A phenylalanine on a helix is the landmark of this site on an SCP domain-containing protein from rosids. Near it lie a strand carrying a tyrosine and a loop with a pair of acidic residues. The binder is a 118-residue nanobody, numbered sequentially along its chain rather than by an antibody scheme. All structures and outcomes here are computed predictions, untested by experiment.

The target: MDNSIGPYGENLAEGYGQMDVVDVVKFWASEKPHYDYKSNSCVDDECLHYTQIVWSTSVHVGCGRIKCENGWLFVICSYDPPGNIEGQRPYQKKIQ

The starting nanobody: QVQLQESGGGLVQAGGSLRLSCAASGTISRIFSMGWYRQAPGKEREFVATINFNGKINYADSVKGRFTISRDNAKNTVYLQMNSLKPEDTAVYYCAVNTLRREPRFYWGQGTQVTVSS

This is the structural model for those sequences.
Amino acid sequence: MDNSIGPYGENLAEGYGQMDVVDVVKFWASEKPHYDYKSNSCVDDECLHYTQIVWSTSVHVGCGRIKCENGWLFVICSYDPPGNIEGQRPYQKKIQ
Amino acid sequence: QVQLQESGGGLVQAGGSLRLSCAASGTISRIFSMGWYRQAPGKEREFVATINFNGKINYADSVKGRFTISRDNAKNTVYLQMNSLKPEDTAVYYCAVNTLRREPRFYWGQGTQVTVSS
Repeated sequence: MDNSIGPYGENLAEGYGQMDVVDVVKFWASEKPHYDYKSNSCVDDECLHYTQIVWSTSVHVGCGRIKCENGWLFVICSYDPPGNIEGQRPYQKKIQ
Repeated sequence: QVQLQESGGGLVQAGGSLRLSCAASGTISRIFSMGWYRQAPGKEREFVATINFNGKINYADSVKGRFTISRDNAKNTVYLQMNSLKPEDTAVYYCAVNTLRREPRFYWGQGTQVTVSS
């Protein structure tokens, strides 16, 4: 999206102190209850970190953690091809 | 909005103990971590300890073995048990909550003074 040099989708988190990539990804994935498939929208809270994680056409992911001064951390996961495309669903529900 | 209420600071002699508490209230969304930071005069705020949503705990090297962080999930309250206190532990201790939202990124308490006399 807007802070990548390539055409990759991104999930970005920043924090103060200790943040492990795995824990951040687990927390993003816990948005799942807020995604409503029928309306293809987020309800009651954000969900777009989750939808990018499960985006069916995003077949490559790379994550990194950057330590900055004073204990600031950034966690970035990049997805290729990018997901969260307006008007599209992250996956198809099973048919019967 | 999360509001943080800290307590437990004070003056203590070296070798003594204090227990800090921080209760989170208000419109509580999902919380990634709760923790403690401290700032001594003339120094930058530094990490002390965190406990995250799945119970993982991290300590600064300077406090390992002396400080213990714990959480009461039912009360959204985090504690810092500080034992074997040293004069260099003197600082304002801040409770912090990280929600991993883009804005606001963190909520900070007002801080509680801990002073360790020799």

That phenylalanine is the target's F27, and all three of the nanobody's CDR loops reach it at the start. CDR2 also meets the target's D23, while CDR3 and the framework lie against the strand from A13 to Y16. Each variant is built on the best design so far and compared with it. Substitutions are always in the binder.

Q: What does F106->L do in CDR3?

A: The binder's F106 rests against the target's G15, Y16 and W72. The variant ranks higher and becomes the best design so far. Leucine keeps Y16 and W72, so a smaller hydrophobe seems sufficient here. Elsewhere, the binder's R101 gains a salt bridge to the target's E46, which may help, while framework Y37 loses its hydrogen bond to the Y16 backbone.

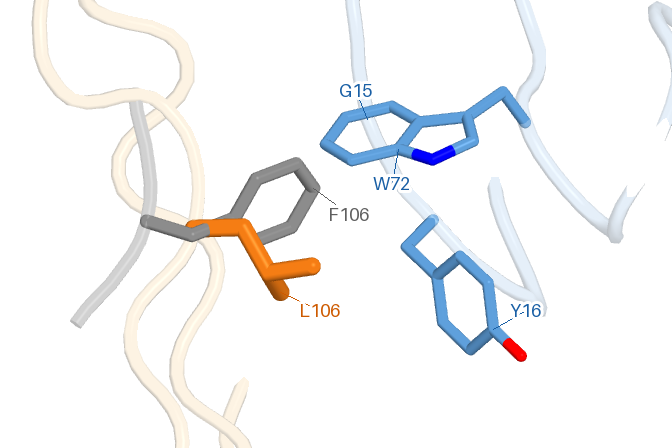
F106->L beside the target's G15, Y16 and W72, with the old side chain gray, the new one orange and target residues blue. Here and below, any dashes link polar atoms that lie close in one sampled model; only those that persist from model to model count as bonds in the text.

Q: How does S29->K/T50->G/L100->I fare?

A: S29 in CDR1 grazes the target's D45, T50 in CDR2 lies against Q18, and L100 in CDR3 nestles among A13, M19, V24 and F27. This variant ranks far lower. The lysine only brushes D44 and D45, glycine gives up Q18, and isoleucine loses M19. Thinner packing is a plausible cause, but no single substitution can be blamed.

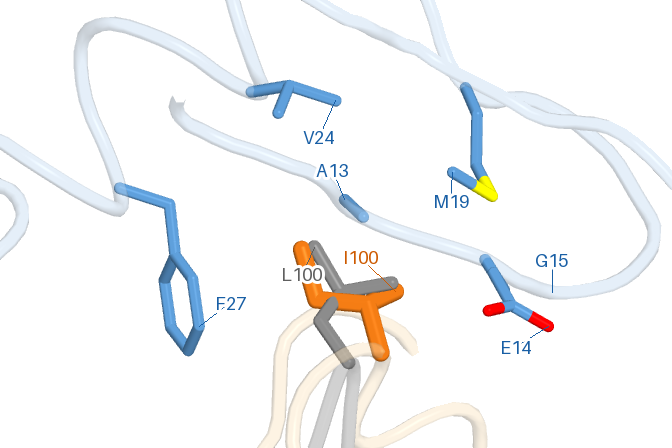
L100->I among the target's A13, M19, V24 and F27.

Q: What happens with F32->M in CDR1?

A: The binder's F32 sits against the target's M19, D23, V24 and F27. With methionine the design ranks far lower, and the model cannot place the nanobody with confidence. A flexible chain probably cannot replace a broad, rigid ring on this largely hydrophobic patch.

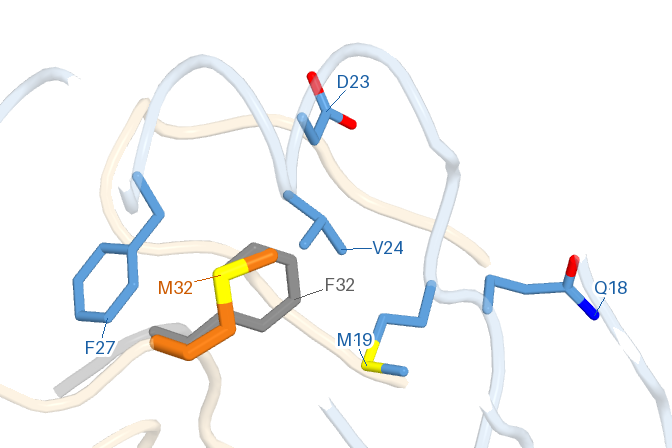
F32->M facing the target's M19, D23, V24 and F27.

Q: And L106->Y?

A: The binder's L106 touches the target's Y16 and W72. Tyrosine ranks lower. It contacts G15 and Y16 and hydrogen bonds to the Y16 backbone, but leaves W72. Both leucine and phenylalanine reach that tryptophan, so the new bond may be poor compensation for the lost packing.

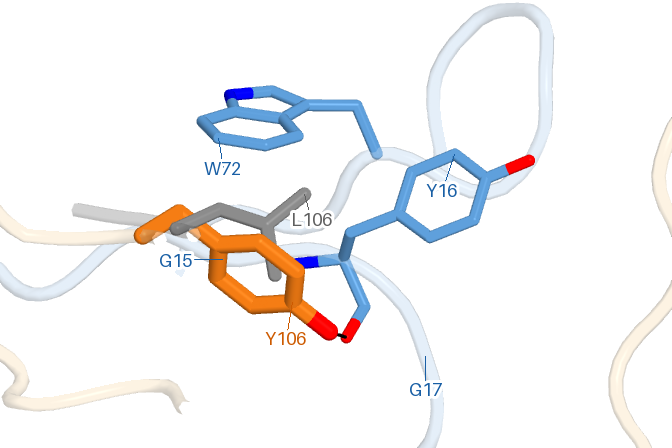
L106->Y near the target's G15, Y16 and W72.

Q: What comes of reversing a CDR1 charge with R30->E?

A: The binder's R30 lies on the target's F27, hydrogen bonds to its backbone and to S30, and pairs with E31. The ranking hardly moves, and arginine stays. Glutamate makes only glancing contact with F27 and D45, and the binder's L100 loses V24. The contacts do not explain why these losses cost so little.

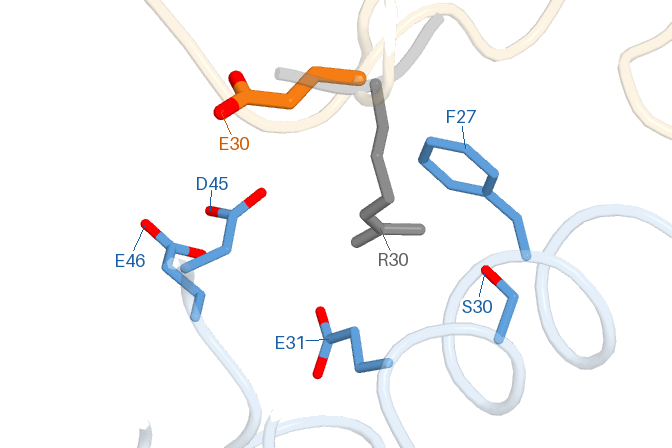
R30->E near the target's F27, S30, E31 and D45.

Q: Where does N58->K in CDR2 lead?

A: The binder's N58 is just within reach of the target's Q18. The variant ranks lower. Lysine is equally marginal against Q18 and finds no acidic partner, so it adds charge without an evident return, though the contacts offer no clear cause.

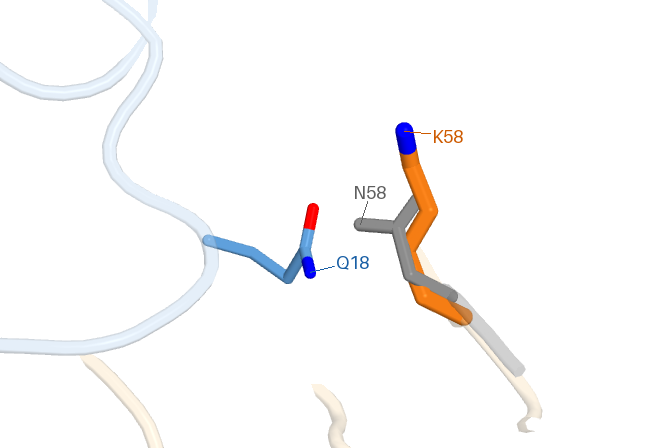
N58->K beside the target's Q18.

Q: What about R105->Y in CDR3?

A: The binder's R105 leans on the target's E14 and W72 and forms a salt bridge with E14. Tyrosine ranks about the same and is not kept. It preserves the packing on both residues without the charge pair, suggesting that this salt bridge contributes little.

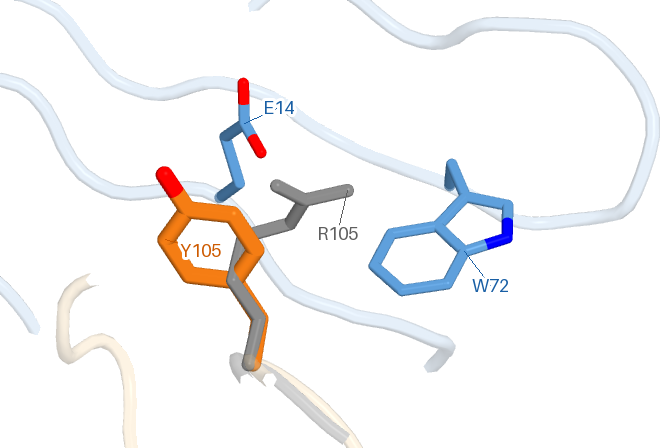
R105->Y against the target's E14 and W72.

Q: And R105->E at the same position?

A: The starting point is again arginine, paired with the target's E14 and touching W72. Glutamate ranks higher and is carried forward. It still lies against both residues, although it brings a negative charge close to E14, which would normally be unfavorable. The binder's R101 gains packing on the target's E46, so the benefit may come indirectly, from how CDR3 settles.

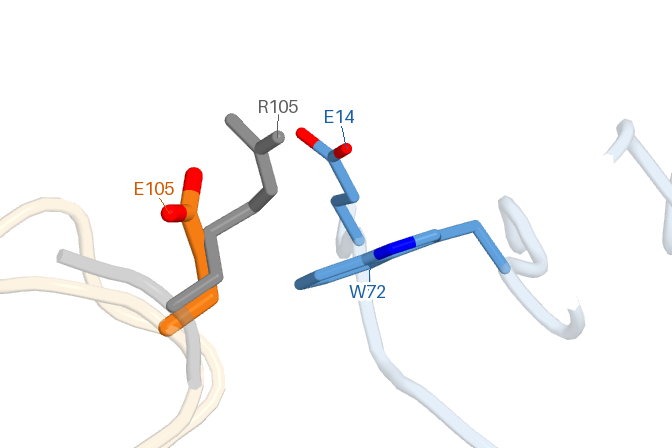
R105->E against the target's E14 and W72.

Q: What does S33->A do in CDR1?

A: The binder's S33 has no consistent contact with the target. Alanine ranks far lower. It has no such contact either, but its neighbors shift: the binder's F47 and T50 leave Q18, and N52 loses its hydrogen bond to D23. The binder's N58 and N98 gain contacts with Q18 and the E14 backbone, respectively. The serine hydroxyl may help organize the nanobody's own binding surface.

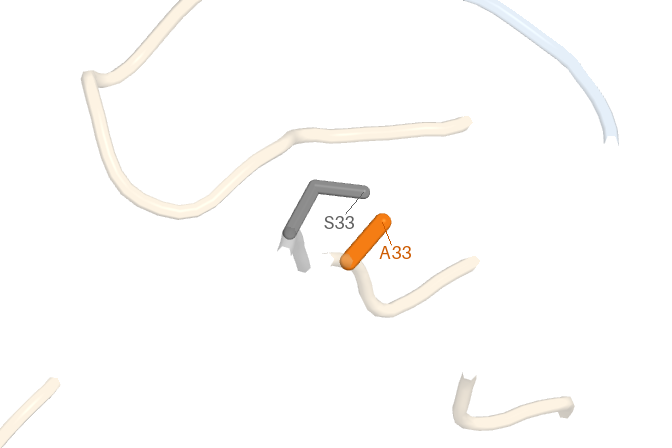
S33->A, with no target residue close enough to be drawn.

Q: How does R101->I play out in CDR3?

A: The binder's R101 forms salt bridges with the target's D45 and E46 and packs against E46. The design ranks far lower with isoleucine, which scarcely reaches E46. The binder's T50, N98 and E105 also lose contacts. A long, positive side chain probably anchors CDR3 to this acidic loop in a way a short hydrophobe cannot.

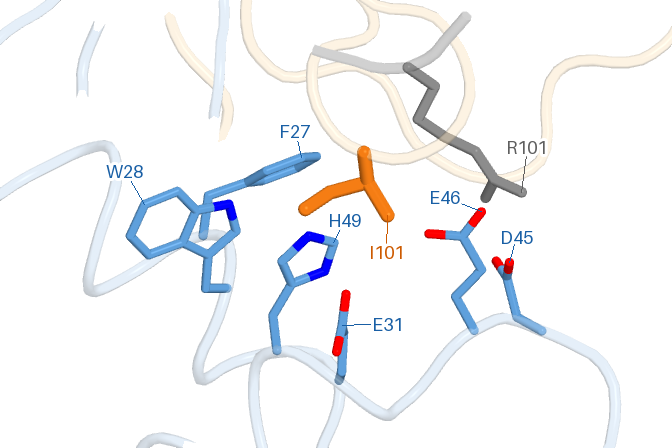
R101->I near the target's F27, E31, D45 and E46.

Q: What follows from N52->Y in CDR2?

A: The binder's N52 hydrogen bonds to the target's D23. This variant ranks far lower. Tyrosine only skims Q18, M19 and D23, while the binder's T50 loses Q18 and R101 loses its packing on E46. The likely trouble is that this side chain gives up the hydrogen bond without settling into firm packing.

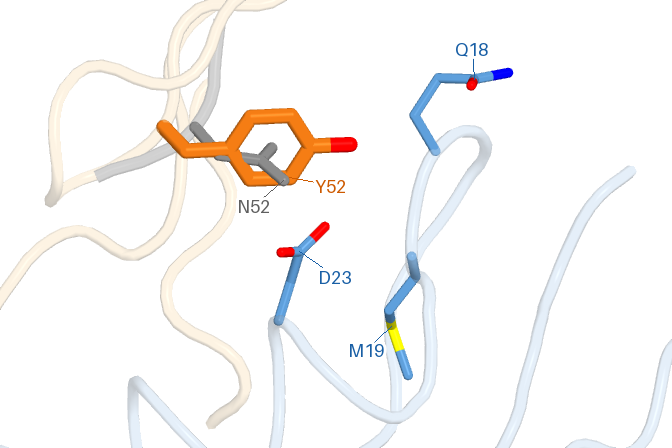
N52->Y near the target's Q18, M19 and D23.

Q: What is the effect of R30->I?

A: The binder's R30 has its ring contact with the target's F27 and polar links to F27, S30 and E31. Isoleucine ranks lower, retaining only the packing on F27. Glutamate also shed those links at no clear cost, in an earlier background, so the issue may instead be a branched hydrophobe in polar surroundings.

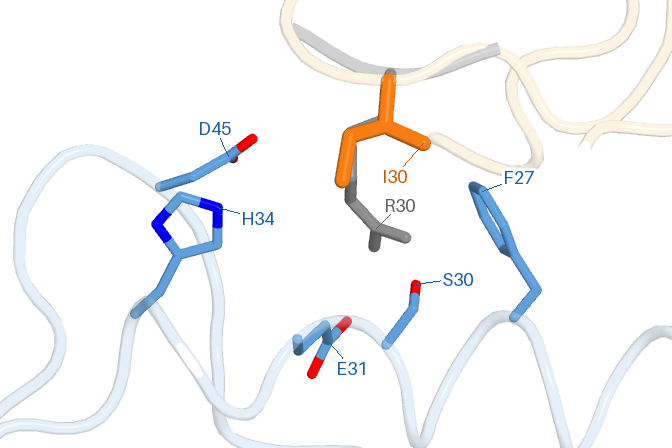
R30->I near the target's F27, S30 and E31.

Q: What does N98->D change in CDR3?

A: The binder's N98 lies against the target's Y16 and hydrogen bonds to its backbone. Aspartate ranks far lower. It sits only loosely by E14, G15 and Y16, and the binder's T50 and L100 lose Q18 and M19, respectively. Swapping an amide for a carboxylate removes a hydrogen bond donor and puts negative charge near E14, and either could hurt.

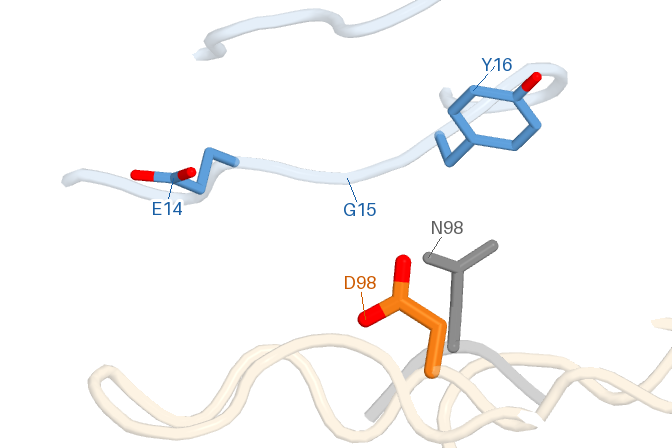
N98->D beside the target's E14, G15 and Y16.

Q: How about R30->K/K56->R/N98->D?

A: The binder's R30 engages the target's F27, S30 and E31, K56 in CDR2 bridges to D20 and D23, and N98 holds Y16. The combination ranks far lower. K30 keeps F27 and S30 but loses E31, and R56 keeps D23 but loses D20. D98 retains the backbone hydrogen bond here, without the packing on Y16. Given its showing alone, aspartate is the leading suspect, and its problem seems to go beyond that bond.

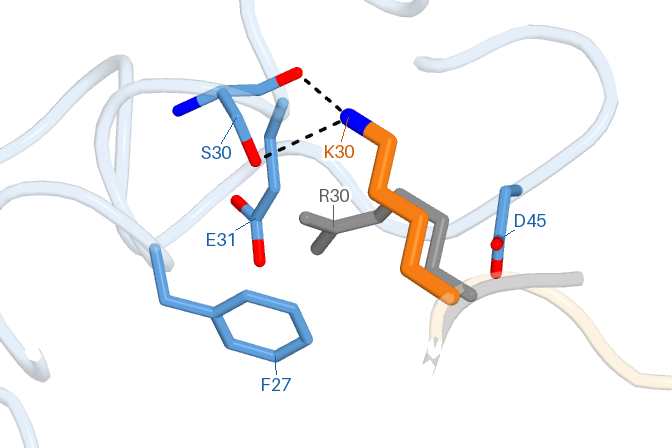
R30->K near the target's F27, S30 and E31.

Q: What results from R30->P/F32->Y/E105->M?

A: The binder's R30 and F32 share the target's F27, with F32 also covering M19, D23 and V24, while E105 touches E14 and W72. The variant ranks lower. Proline keeps only F27, tyrosine preserves the contacts of phenylalanine, and methionine lies on A13 and E14, away from W72. The binder's R101 also loses its salt bridge to E46. That may contribute, but the substitutions cannot be separated.

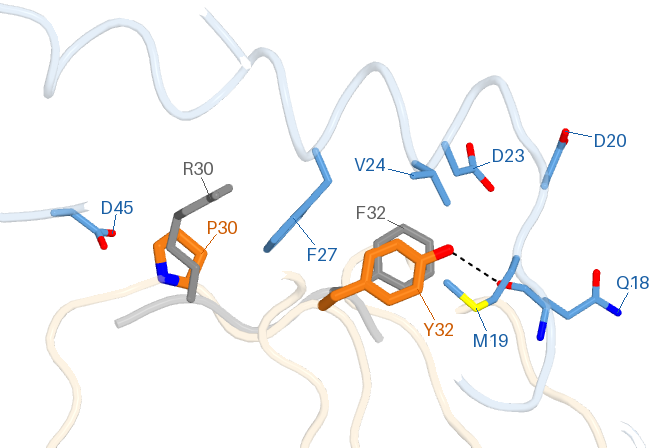
F32->Y and R30->P near the target's M19, D23, V24 and F27.

Q: Where does N52->F/N98->Q/L106->F land?

A: The binder's N52 hydrogen bonds to the target's D23, N98 to the Y16 backbone, and L106 touches Y16 and W72. The variant ranks higher, and all three substitutions are carried forward. F52 packs against Q18 and D23, as tyrosine did not. Q98 keeps the backbone bond and lies on G15, and the restored F106 holds Y16 and W72. The binder's N58 gains a hydrogen bond to Q18, while K56 loses D20 and E105 loses W72. A closer fit around Q18 may explain the gain, though the credit belongs to the set.

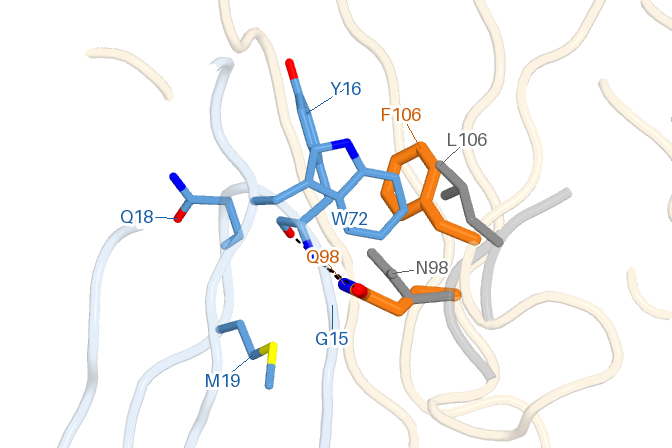
N98->Q and L106->F near the target's G15, Y16 and W72.

Q: What does F53->L do in CDR2?

A: The binder's F53 spans the target's K26 and F27. Leucine ranks far lower. It keeps F27 but misses K26, and the binder's L100 loses A13 while R101 trades away E46, as R30 picks up D45. The larger ring probably steadies the whole nanobody against the helix.

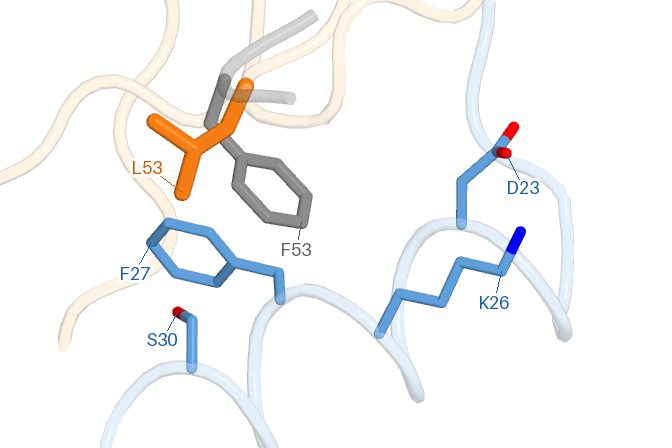
F53->L beside the target's K26 and F27.

Q: How does Q98->L/L100->I/R101->Y fare in CDR3?

A: The binder's Q98 holds the target's G15 and Y16 backbone, L100 fills the hydrophobic patch by F27, and R101 pairs with D45 and E46. This variant ranks far lower, with no reliable placement on the target. Losing arginine was already costly alone and may matter again, but the amide and the leucine change too.

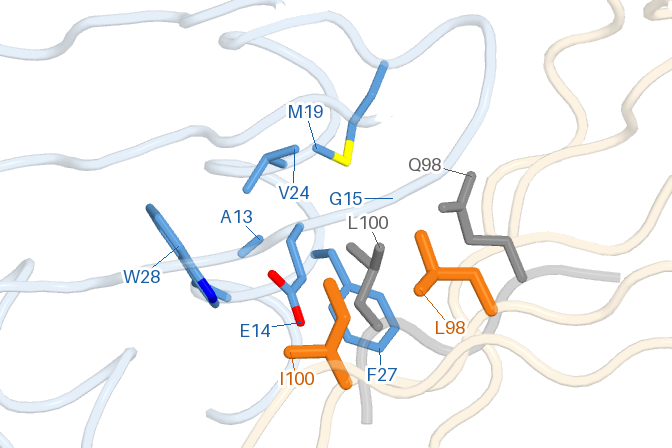
L100->I and Q98->L near the target's A13, G15, M19, V24 and F27.

The best design overall differs from the start by N52->F/N98->Q/R105->E, with position 106 back at phenylalanine. It ranks far higher than the starting nanobody, and its predicted interface is confident.

Its sequence: QVQLQESGGGLVQAGGSLRLSCAASGTISRIFSMGWYRQAPGKEREFVATIFFNGKINYADSVKGRFTISRDNAKNTVYLQMNSLKPEDTAVYYCAVQTLRREPEFYWGQGTQVTVSS

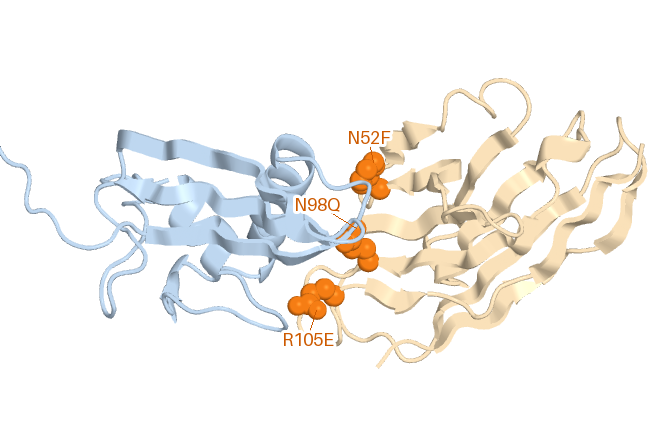
The final complex, with the target pale blue, the binder pale orange and side chains that differ from the start as orange spheres.

The predictions favor a hydrophobic core around the target's F27 and V24, with aromatic rings at binder positions 32 and 53 and leucine at 100, although that leucine was only changed in combinations. Along the target's strand, they favor a neutral amide at binder position 98 that bonds to the Y16 backbone, and leucine or phenylalanine at 106 to reach Y16 and W72. At the acidic D45 and E46 loop, they favor arginine at binder position 101.

Around the target's Q18 and D23, the favored design has phenylalanine at 52, in company with Q98 and F106, and keeps K56 and N58. Binder position 105 needs no positive charge despite the nearby E14, and glutamate ranks above arginine there. The predictions argue against replacing the core rings with methionine or leucine, and against isoleucine at 30 or 101, tyrosine at 52 or 106, lysine at 58 and aspartate at 98. They also favor keeping the binder's S33, even though it makes no steady contact with the target.